# A minibinder on the helices and loops of an L7Ae-family protein

The binder covers a patch where the target's helices meet short loops and a strand. This surface offers a lysine-rich stretch, a tyrosine beside a glutamine, and a C-terminal helix with both nonpolar and charged side chains. The target is a ribosomal protein L7Ae/L30e/S12e/Gadd45 domain-containing protein from the Terrabacteria group, and the 92-residue minibinder meets it with helices 2, 3 and 4.

Target sequence: MNRNKVLGDLGLARRANKLILGEIAAWELMKKGKAILAFLASDAGKNTSKRLVDKSTTYQVRLIRDFTAVELEQAVGLANIKVIALADAQFAQLLIQAIDE

Starting binder: SRAAALERRTQRLLARVQADPNLPRAEIVREMEALGRQFRRTYDALPESQREGFVKRFAAFKKGLREALARQPGGSRFYDRLIVRFAAAADQ

Folding the sequences together gives this model.
Amino acid sequence: MNRNKVLGDLGLARRANKLILGEIAAWELMKKGKAILAFLASDAGKNTSKRLVDKSTTYQVRLIRDFTAVELEQAVGLANIKVIALADAQFAQLLIQAIDE
Amino acid sequence: SRAAALERRTQRLLARVQADPNLPRAEIVREMEALGRQFRRTYDALPESQREGFVKRFAAFKKGLREALARQPGGSRFYDRLIVRFAAAADQ
Repeated sequence: MNRNKVLGDLGLARRANKLILGEIAAWELMKKGKAILAFLASDAGKNTSKRLVDKSTTYQVRLIRDFTAVELEQAVGLANIKVIALADAQFAQLLIQAIDE
Repeated sequence: SRAAALERRTQRLLARVQADPNLPRAEIVREMEALGRQFRRTYDALPESQREGFVKRFAAFKKGLREALARQPGGSRFYDRLIVRFAAAADQ
């Protein structure tokens, strides 16, 4: 995984308005079959983590847990970010390439 | 119905992938793109009460496909590319 590239690509996706932010919005995206990829802060609380892991398993959405809340927040330039999802194919491909490096 | 037709198409693709490890990957890509083109229209045509079940059954197909491909060299990476191609086609 190229961690800096993943965080940089998240910043690009945020500026392009392609990120879905927050647990509820991410779950709605999964329920619609639109979610390609999701991020869950590695230091999210136990209840939030269990709910998000259960939902991502149910809907078979790849879940990335390698980044702390601080790292995610700094990457996207927003406070209180523990969950991020993507529906955009081009940014999802870019992120997956960086994750798989 | 549209949903039943799409679901039969997913079942046929999964069965082919499970049965034939030499199925050309380009053919799998073409089928996933076709599924993407149909998915959003099918979802939108369903009554609200049926949408969650439809998406969950599609997720079961995704799980089976991921598992079948993971048995092949580079199959997990290929699966992730398929999901991207599906989503791009669904965005049409």

Structures and outcomes alike are computed, not measured, with each effect drawn from a comparison of modelled interfaces. Every mutation is in the binder. Each mutant is built on the working design, the best so far, and replaces it only if predicted to be better.

## Around the target's Gln60, Ile36 and Tyr59

Are K63G and R66N together predicted to help binding, hinder it, or neither? Neither, really, so the starting binder remains the working design. On binder helix 3, Lys63 rests against target Gln60 and Arg66 hydrogen-bonds to it. Glycine only grazes Gln60 and asparagine finds no lasting partner, which suggests that these contacts contribute little.

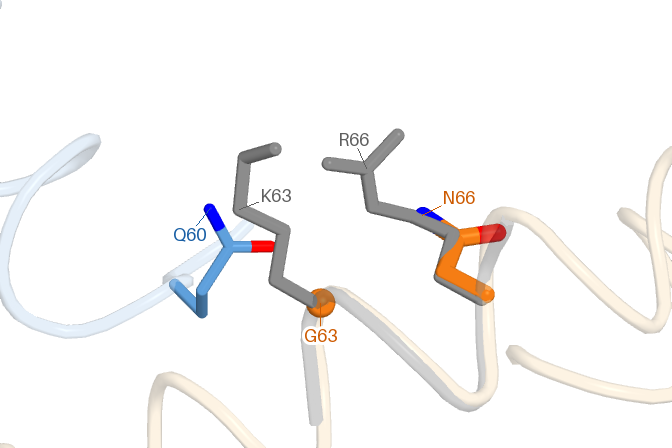
K63G and R66N beside target Gln60, with old side chains in gray, new ones in orange and target residues in blue. Here and below, any dashes link polar atoms that lie close in one sampled model; the text follows the consensus of the predictions, so the two can differ.

Where does A87W stand against the working design in predicted binding? Far behind. Ala87, on binder helix 4, sits against target Ile36. Tryptophan keeps that contact and reaches target Gly33, while binder Asp80 settles against target Arg62. However, binder Phe39, Val55 and Val84 lose touch with target Gly33, Lys31 and Ala89, respectively. The large ring probably props the surfaces apart.

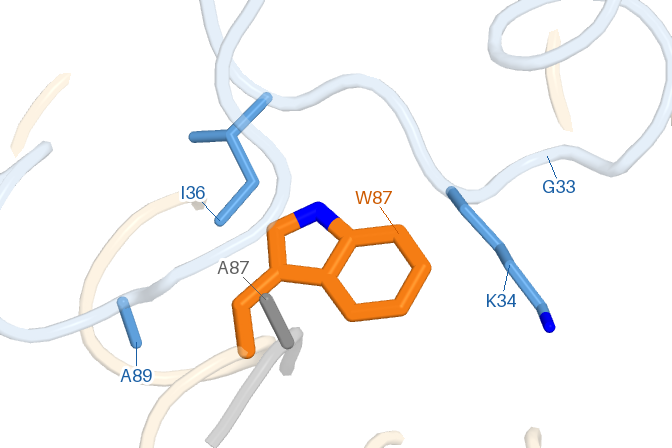
A87W with target Gly33, Lys34, Ile36 and Ala89.

Do V55M and V84A weaken binding in the model? Yes, greatly. Binder Val55, on helix 3, lies against target Lys31 and Tyr59, and Val84, on helix 4, against target Ala89 and Gln93. The mutant docks differently, with Met55 at target Ile24 and Glu28 and Ala84 at target Leu78. The compact valines may help seat the binder, though their effects cannot be separated.

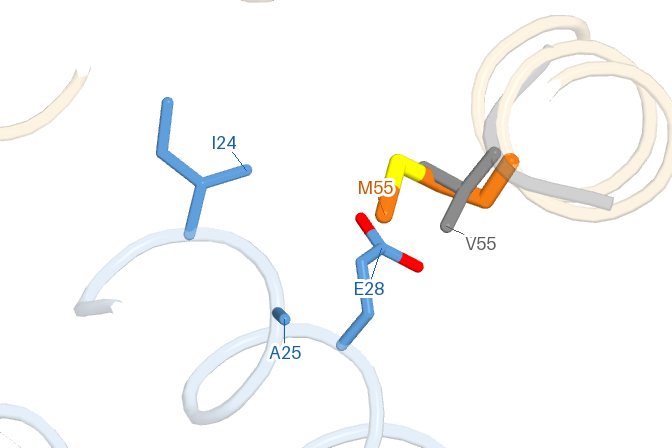
V55M near target Ile24, Ala25 and Glu28, with the old binder laid onto the new pose.

## Polar contacts along binder helices 3 and 4

What is the computed verdict on K62E with R77M? A large hindrance. Binder Lys62, on helix 3, hydrogen-bonds to the backbone of target Tyr59 and Gln60, and Arg77, on helix 4, to that of target Asp100. Neither glutamate nor methionine can donate such bonds, and the model cannot place the mutant reliably. Either change could be responsible.

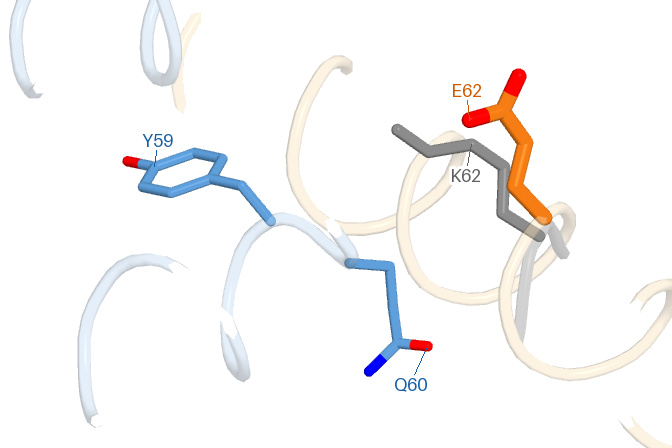
K62E near target Tyr59 and Gln60, with the mutant laid onto the earlier pose.

How does the mutant with R77F and A87V compare in predicted binding? It falls far behind. The binder adopts another pose, in which Phe77 has no stable contact to replace the arginine's bond to target Asp100, and Val87 meets target Ile81 instead of Ile36. A missing hydrogen bond or extra bulk at position 87 could each account for the move.

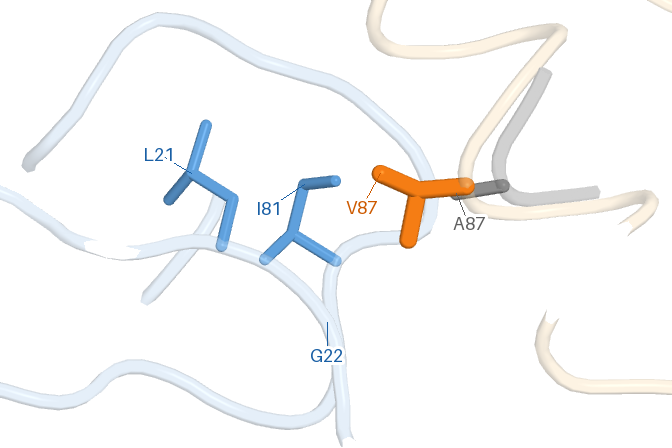
A87V near target Leu21, Gly22 and Ile81, with the old binder laid onto the new pose.

Is D80Y expected to weaken binding? Yes, severely. Asp80, on binder helix 4, forms a salt bridge with target Arg62, although it also lies near the like-charged target Asp100. With tyrosine, no dependable arrangement of the complex emerges. This single mutation suggests that the site needs the negative charge, the small size, or both.

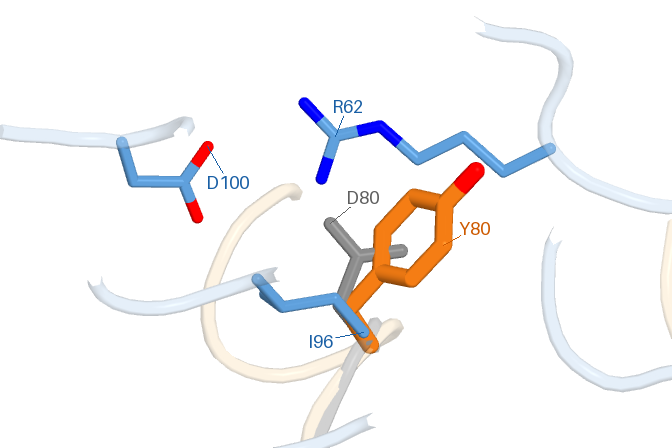
D80Y near target Arg62, Ile96 and Asp100, with the mutant laid onto the earlier pose.

Do E52D and K62Q come out as a help, a hindrance, or neither in the prediction? A large hindrance. On binder helix 3, Glu52 hydrogen-bonds to the target's Tyr59, and Lys62 to the backbone of Tyr59 and Gln60. Aspartate has less reach and glutamine lacks the charge, so either might loosen this region. The mutant's placement is too uncertain to show new contacts.

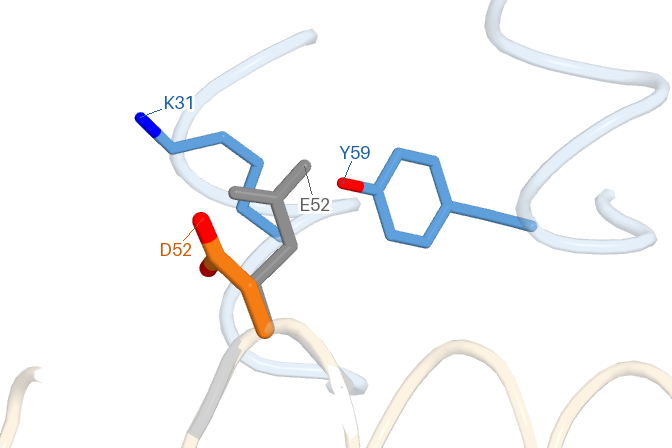
E52D near target Lys31 and Tyr59, with the mutant laid onto the earlier pose.

## Binder helix 2 and the target's lysine-rich stretch

Where do F39K and R77Y leave predicted binding? Far below that of the working design. Phe39, on binder helix 2, covers target Gly33, whose lack of a side chain lets a ring lie close. Lysine brings positive charge toward the target's lysines, while tyrosine replaces the arginine that holds target Asp100. Both are plausible costs, but the model settles on no trustworthy pose.

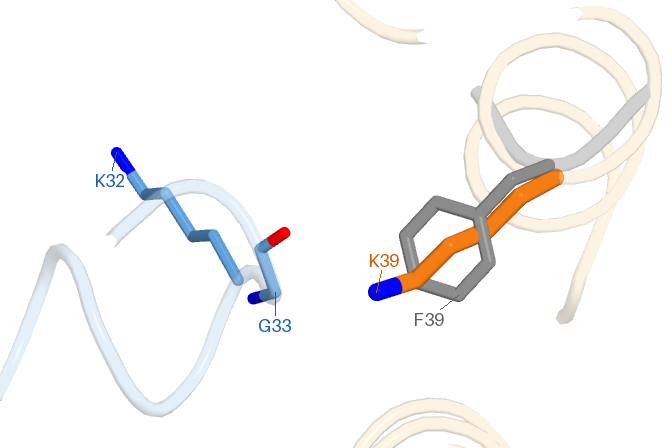
F39K near target Lys32 and Gly33, with the mutant laid onto the earlier pose.

Do R40E and V55W weaken modelled binding? Yes, by a wide margin. On binder helix 2, Arg40 hydrogen-bonds to the backbone of target Lys32 but sits near the positive target Lys34. Glutamate trades that bond for a salt bridge with Lys34. Binder Trp55 keeps the valine's partners, touches target Gly33 and bonds to the backbone of target Met30. Meanwhile binder Phe39 loses Gly33, perhaps crowded out by the tryptophan. Attractive new contacts need not improve the whole interface.

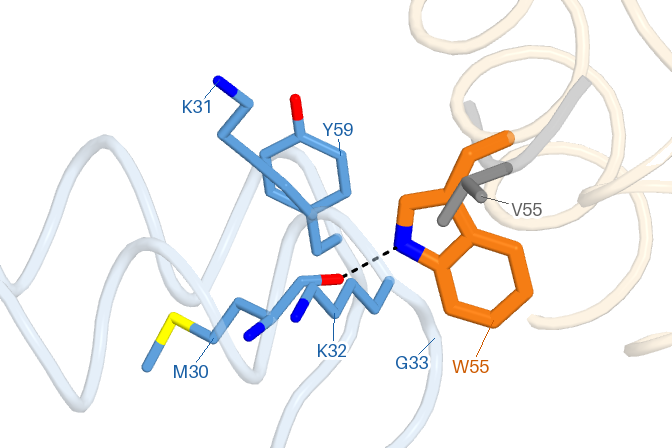
V55W with target Met30, Lys31, Lys32, Gly33 and Tyr59.

What is the prediction for R40D with R66L: help, hindrance, or neither? A large hindrance. The binder gives up the arginines that hydrogen-bond to the target's Lys32 backbone and to its Gln60, and no convincing complex forms in the model. Since Arg66 was replaced earlier at no evident cost, suspicion falls on the acid at position 40, although leucine need not behave like asparagine.

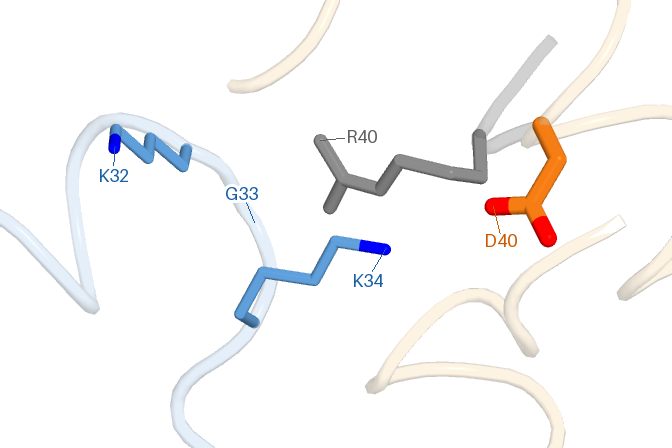
R40D near target Lys32, Gly33 and Lys34.

## Binder helix 3 across the target's Thr58, Tyr59 and Gln60

Where does K56I stand in predicted binding? Ahead, and it becomes the working design. Lys56, on binder helix 3, lies against target Thr58 and Tyr59, and isoleucine keeps the same partners. A branched hydrocarbon may suit the threonine methyl and tyrosine ring better than a flexible, charged chain does, though the contacts alone do not explain the gain.

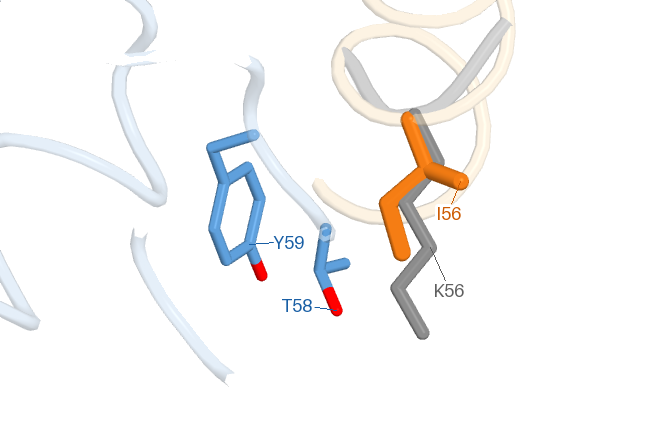
K56I against target Thr58 and Tyr59.

Does K63Y weaken binding in the model? No, binding looks unaffected, and the working design stays as it is. Tyrosine leans on target Gln60 just as the binder's lysine does. Together with the earlier glycine, this suggests that position 63 is indifferent to size.

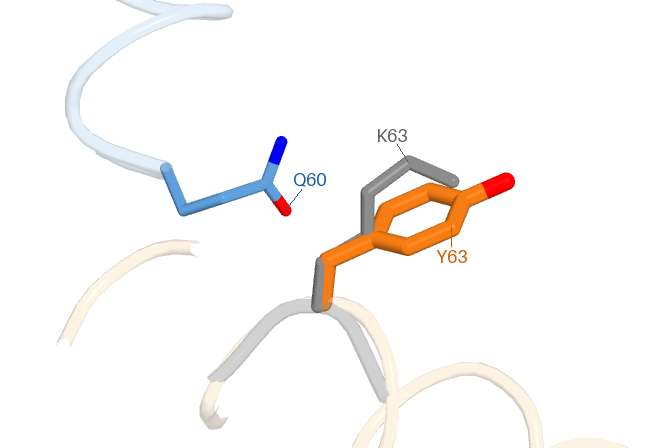
K63Y against target Gln60.

Are V55L and D80E expected to help or hinder, if either? They hinder, plainly though not drastically. Binder Leu55 adds target Lys32 to the valine's partners, and binder Tyr43 gains a hydrogen bond to the backbone of target Lys31. Binder Glu80 still touches target Arg62, but without the salt bridge or the aspartate's contact with target Ile96. Binder Ile56 and Val84 also lose target Tyr59 and Ala89, respectively. Even one extra carbon at each site seems to disturb the fit.

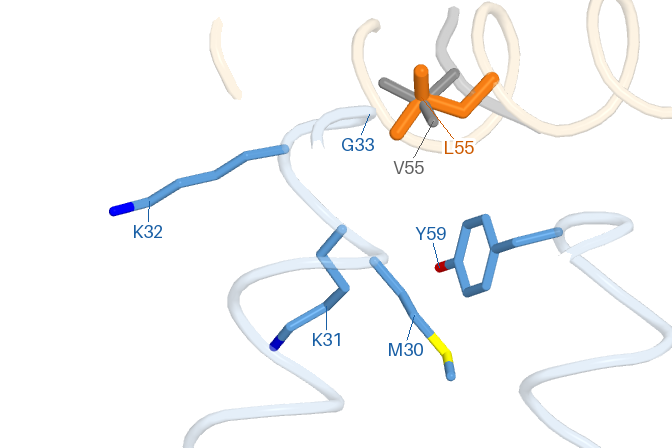
V55L with target Met30, Lys31, Lys32, Gly33 and Tyr59.

How does the mutant with A59W and R77N fare in predicted binding? It lands far behind. Binder Ala59, on helix 3, nestles against target Tyr59 and Gln60, where tryptophan may not fit. Asparagine at binder position 77 may be too short to reach the backbone of target Asp100. With the docking unresolved, both explanations remain tentative.

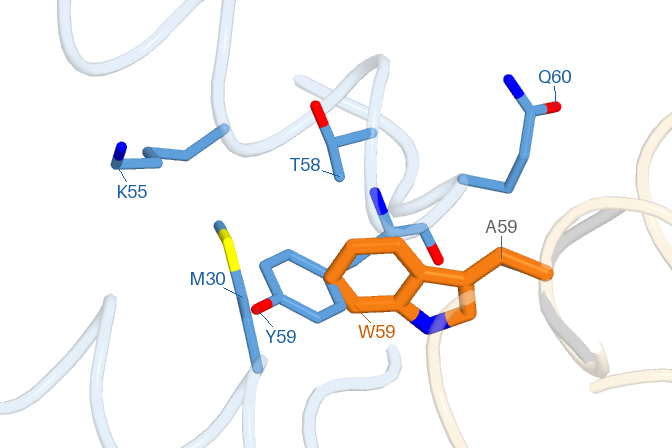
A59W near target Met30, Lys55, Thr58, Tyr59 and Gln60, with the mutant laid onto the earlier pose.

## The binder's long charged side chains

Do I56K and K62L weaken predicted binding? No, they strengthen it, and this mutant becomes the working design. The restored binder Lys56 still meets target Thr58 and Tyr59. Binder Leu62 gives up the lysine's backbone hydrogen bonds and only brushes target Gln60, while binder Asp80 loses target Ile96. These contacts do not explain the gain. The mutant differs from the start only by K62L, however, so the hydrogen bonds of binder Lys62 appear dispensable.

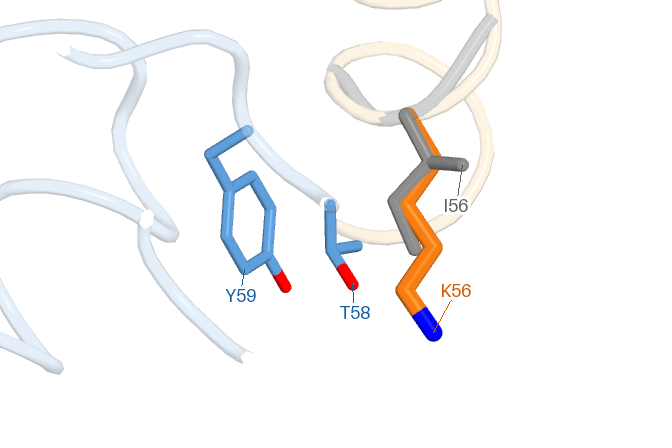
I56K against target Thr58 and Tyr59.

What is the model's verdict on R40K with L62K? A help, and both are carried into the working design. Binder Lys40 makes no persistent target contact, dropping the arginine's hold on target Lys32 and Lys34. Binder Lys62 again bonds to the backbone of target Tyr59 and rests on Gln60. Binder Val55 gains target Lys32, and binder Asp80 regains target Ile96. Releasing position 40 while keeping its positive charge may let the rest of the interface settle closer.

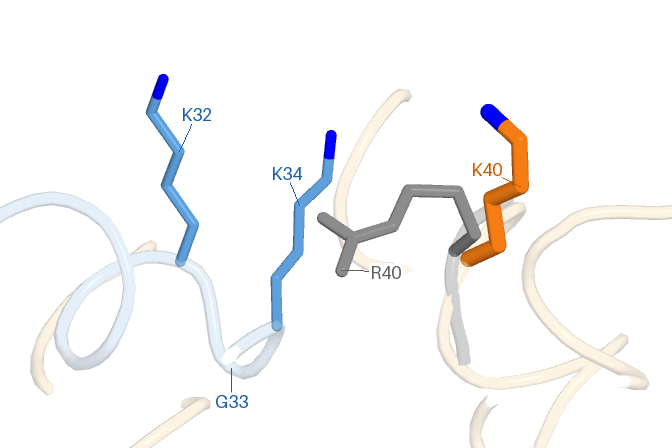
R40K near target Lys32, Gly33 and Lys34.

Where do E52D and K63D put predicted binding relative to the working design? Far behind, so neither is kept. Binder Glu52 touches target Lys31 and hydrogen-bonds to Tyr59, while binder Lys63 lies on target Gln60. With aspartate at both positions, the model finds no credible placement. E52D now appears in two sharply poorer mutants, which implicates the shorter side chain without isolating it.

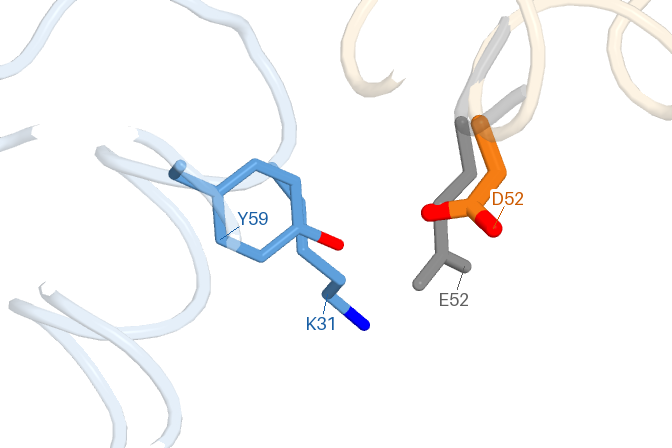
E52D near target Lys31 and Tyr59, with the mutant laid onto the earlier pose.

## What the target wants from a binder

The best design overall is the mutant made with R40K and L62K. Because positions 56 and 62 have returned to lysine, it differs from the start by R40K alone. That mutation therefore accounts for its far better predicted binding, and its interface is modelled with confidence.

Final binder: SRAAALERRTQRLLARVQADPNLPRAEIVREMEALGRQFKRTYDALPESQREGFVKRFAAFKKGLREALARQPGGSRFYDRLIVRFAAAADQ

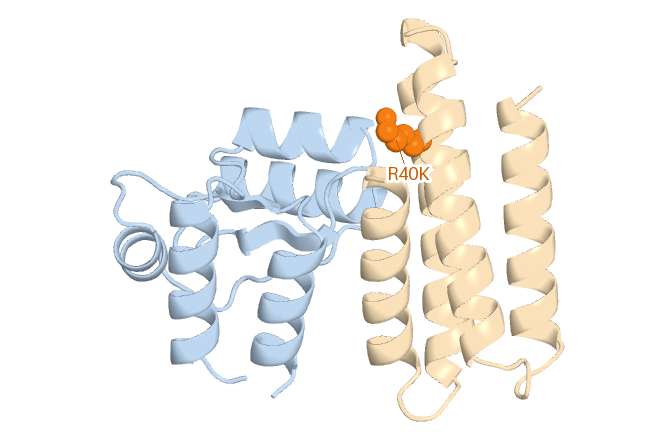
The final complex, with the target in pale blue, the binder in pale orange and the side chain that differs from the start as orange spheres.

The predictions favor compact nonpolar side chains where the surfaces meet closely: binder Val55 and Ala59 around target Tyr59, Val84 against target Ala89 and Gln93, and Ala87 against target Ile36. Binder Phe39 covers target Gly33, with Tyr43 alongside on target Lys32.

Among polar contacts, they favor binder Asp80 opposite target Arg62, Glu52 reaching target Tyr59, and Arg77 bonded to the backbone of target Asp100. At binder position 40 they prefer lysine to arginine, even without a direct contact. Binder positions 56, 62, 63 and 66 look more adaptable, with isoleucine at 56 and leucine at 62 each improving on the start.

The predictions most directly discourage large rings at binder positions 80 and 87. They also argue against enlarging positions 55 and 59, shortening Glu52, replacing Arg77 or placing an acid at 40, although that evidence comes only from paired mutations.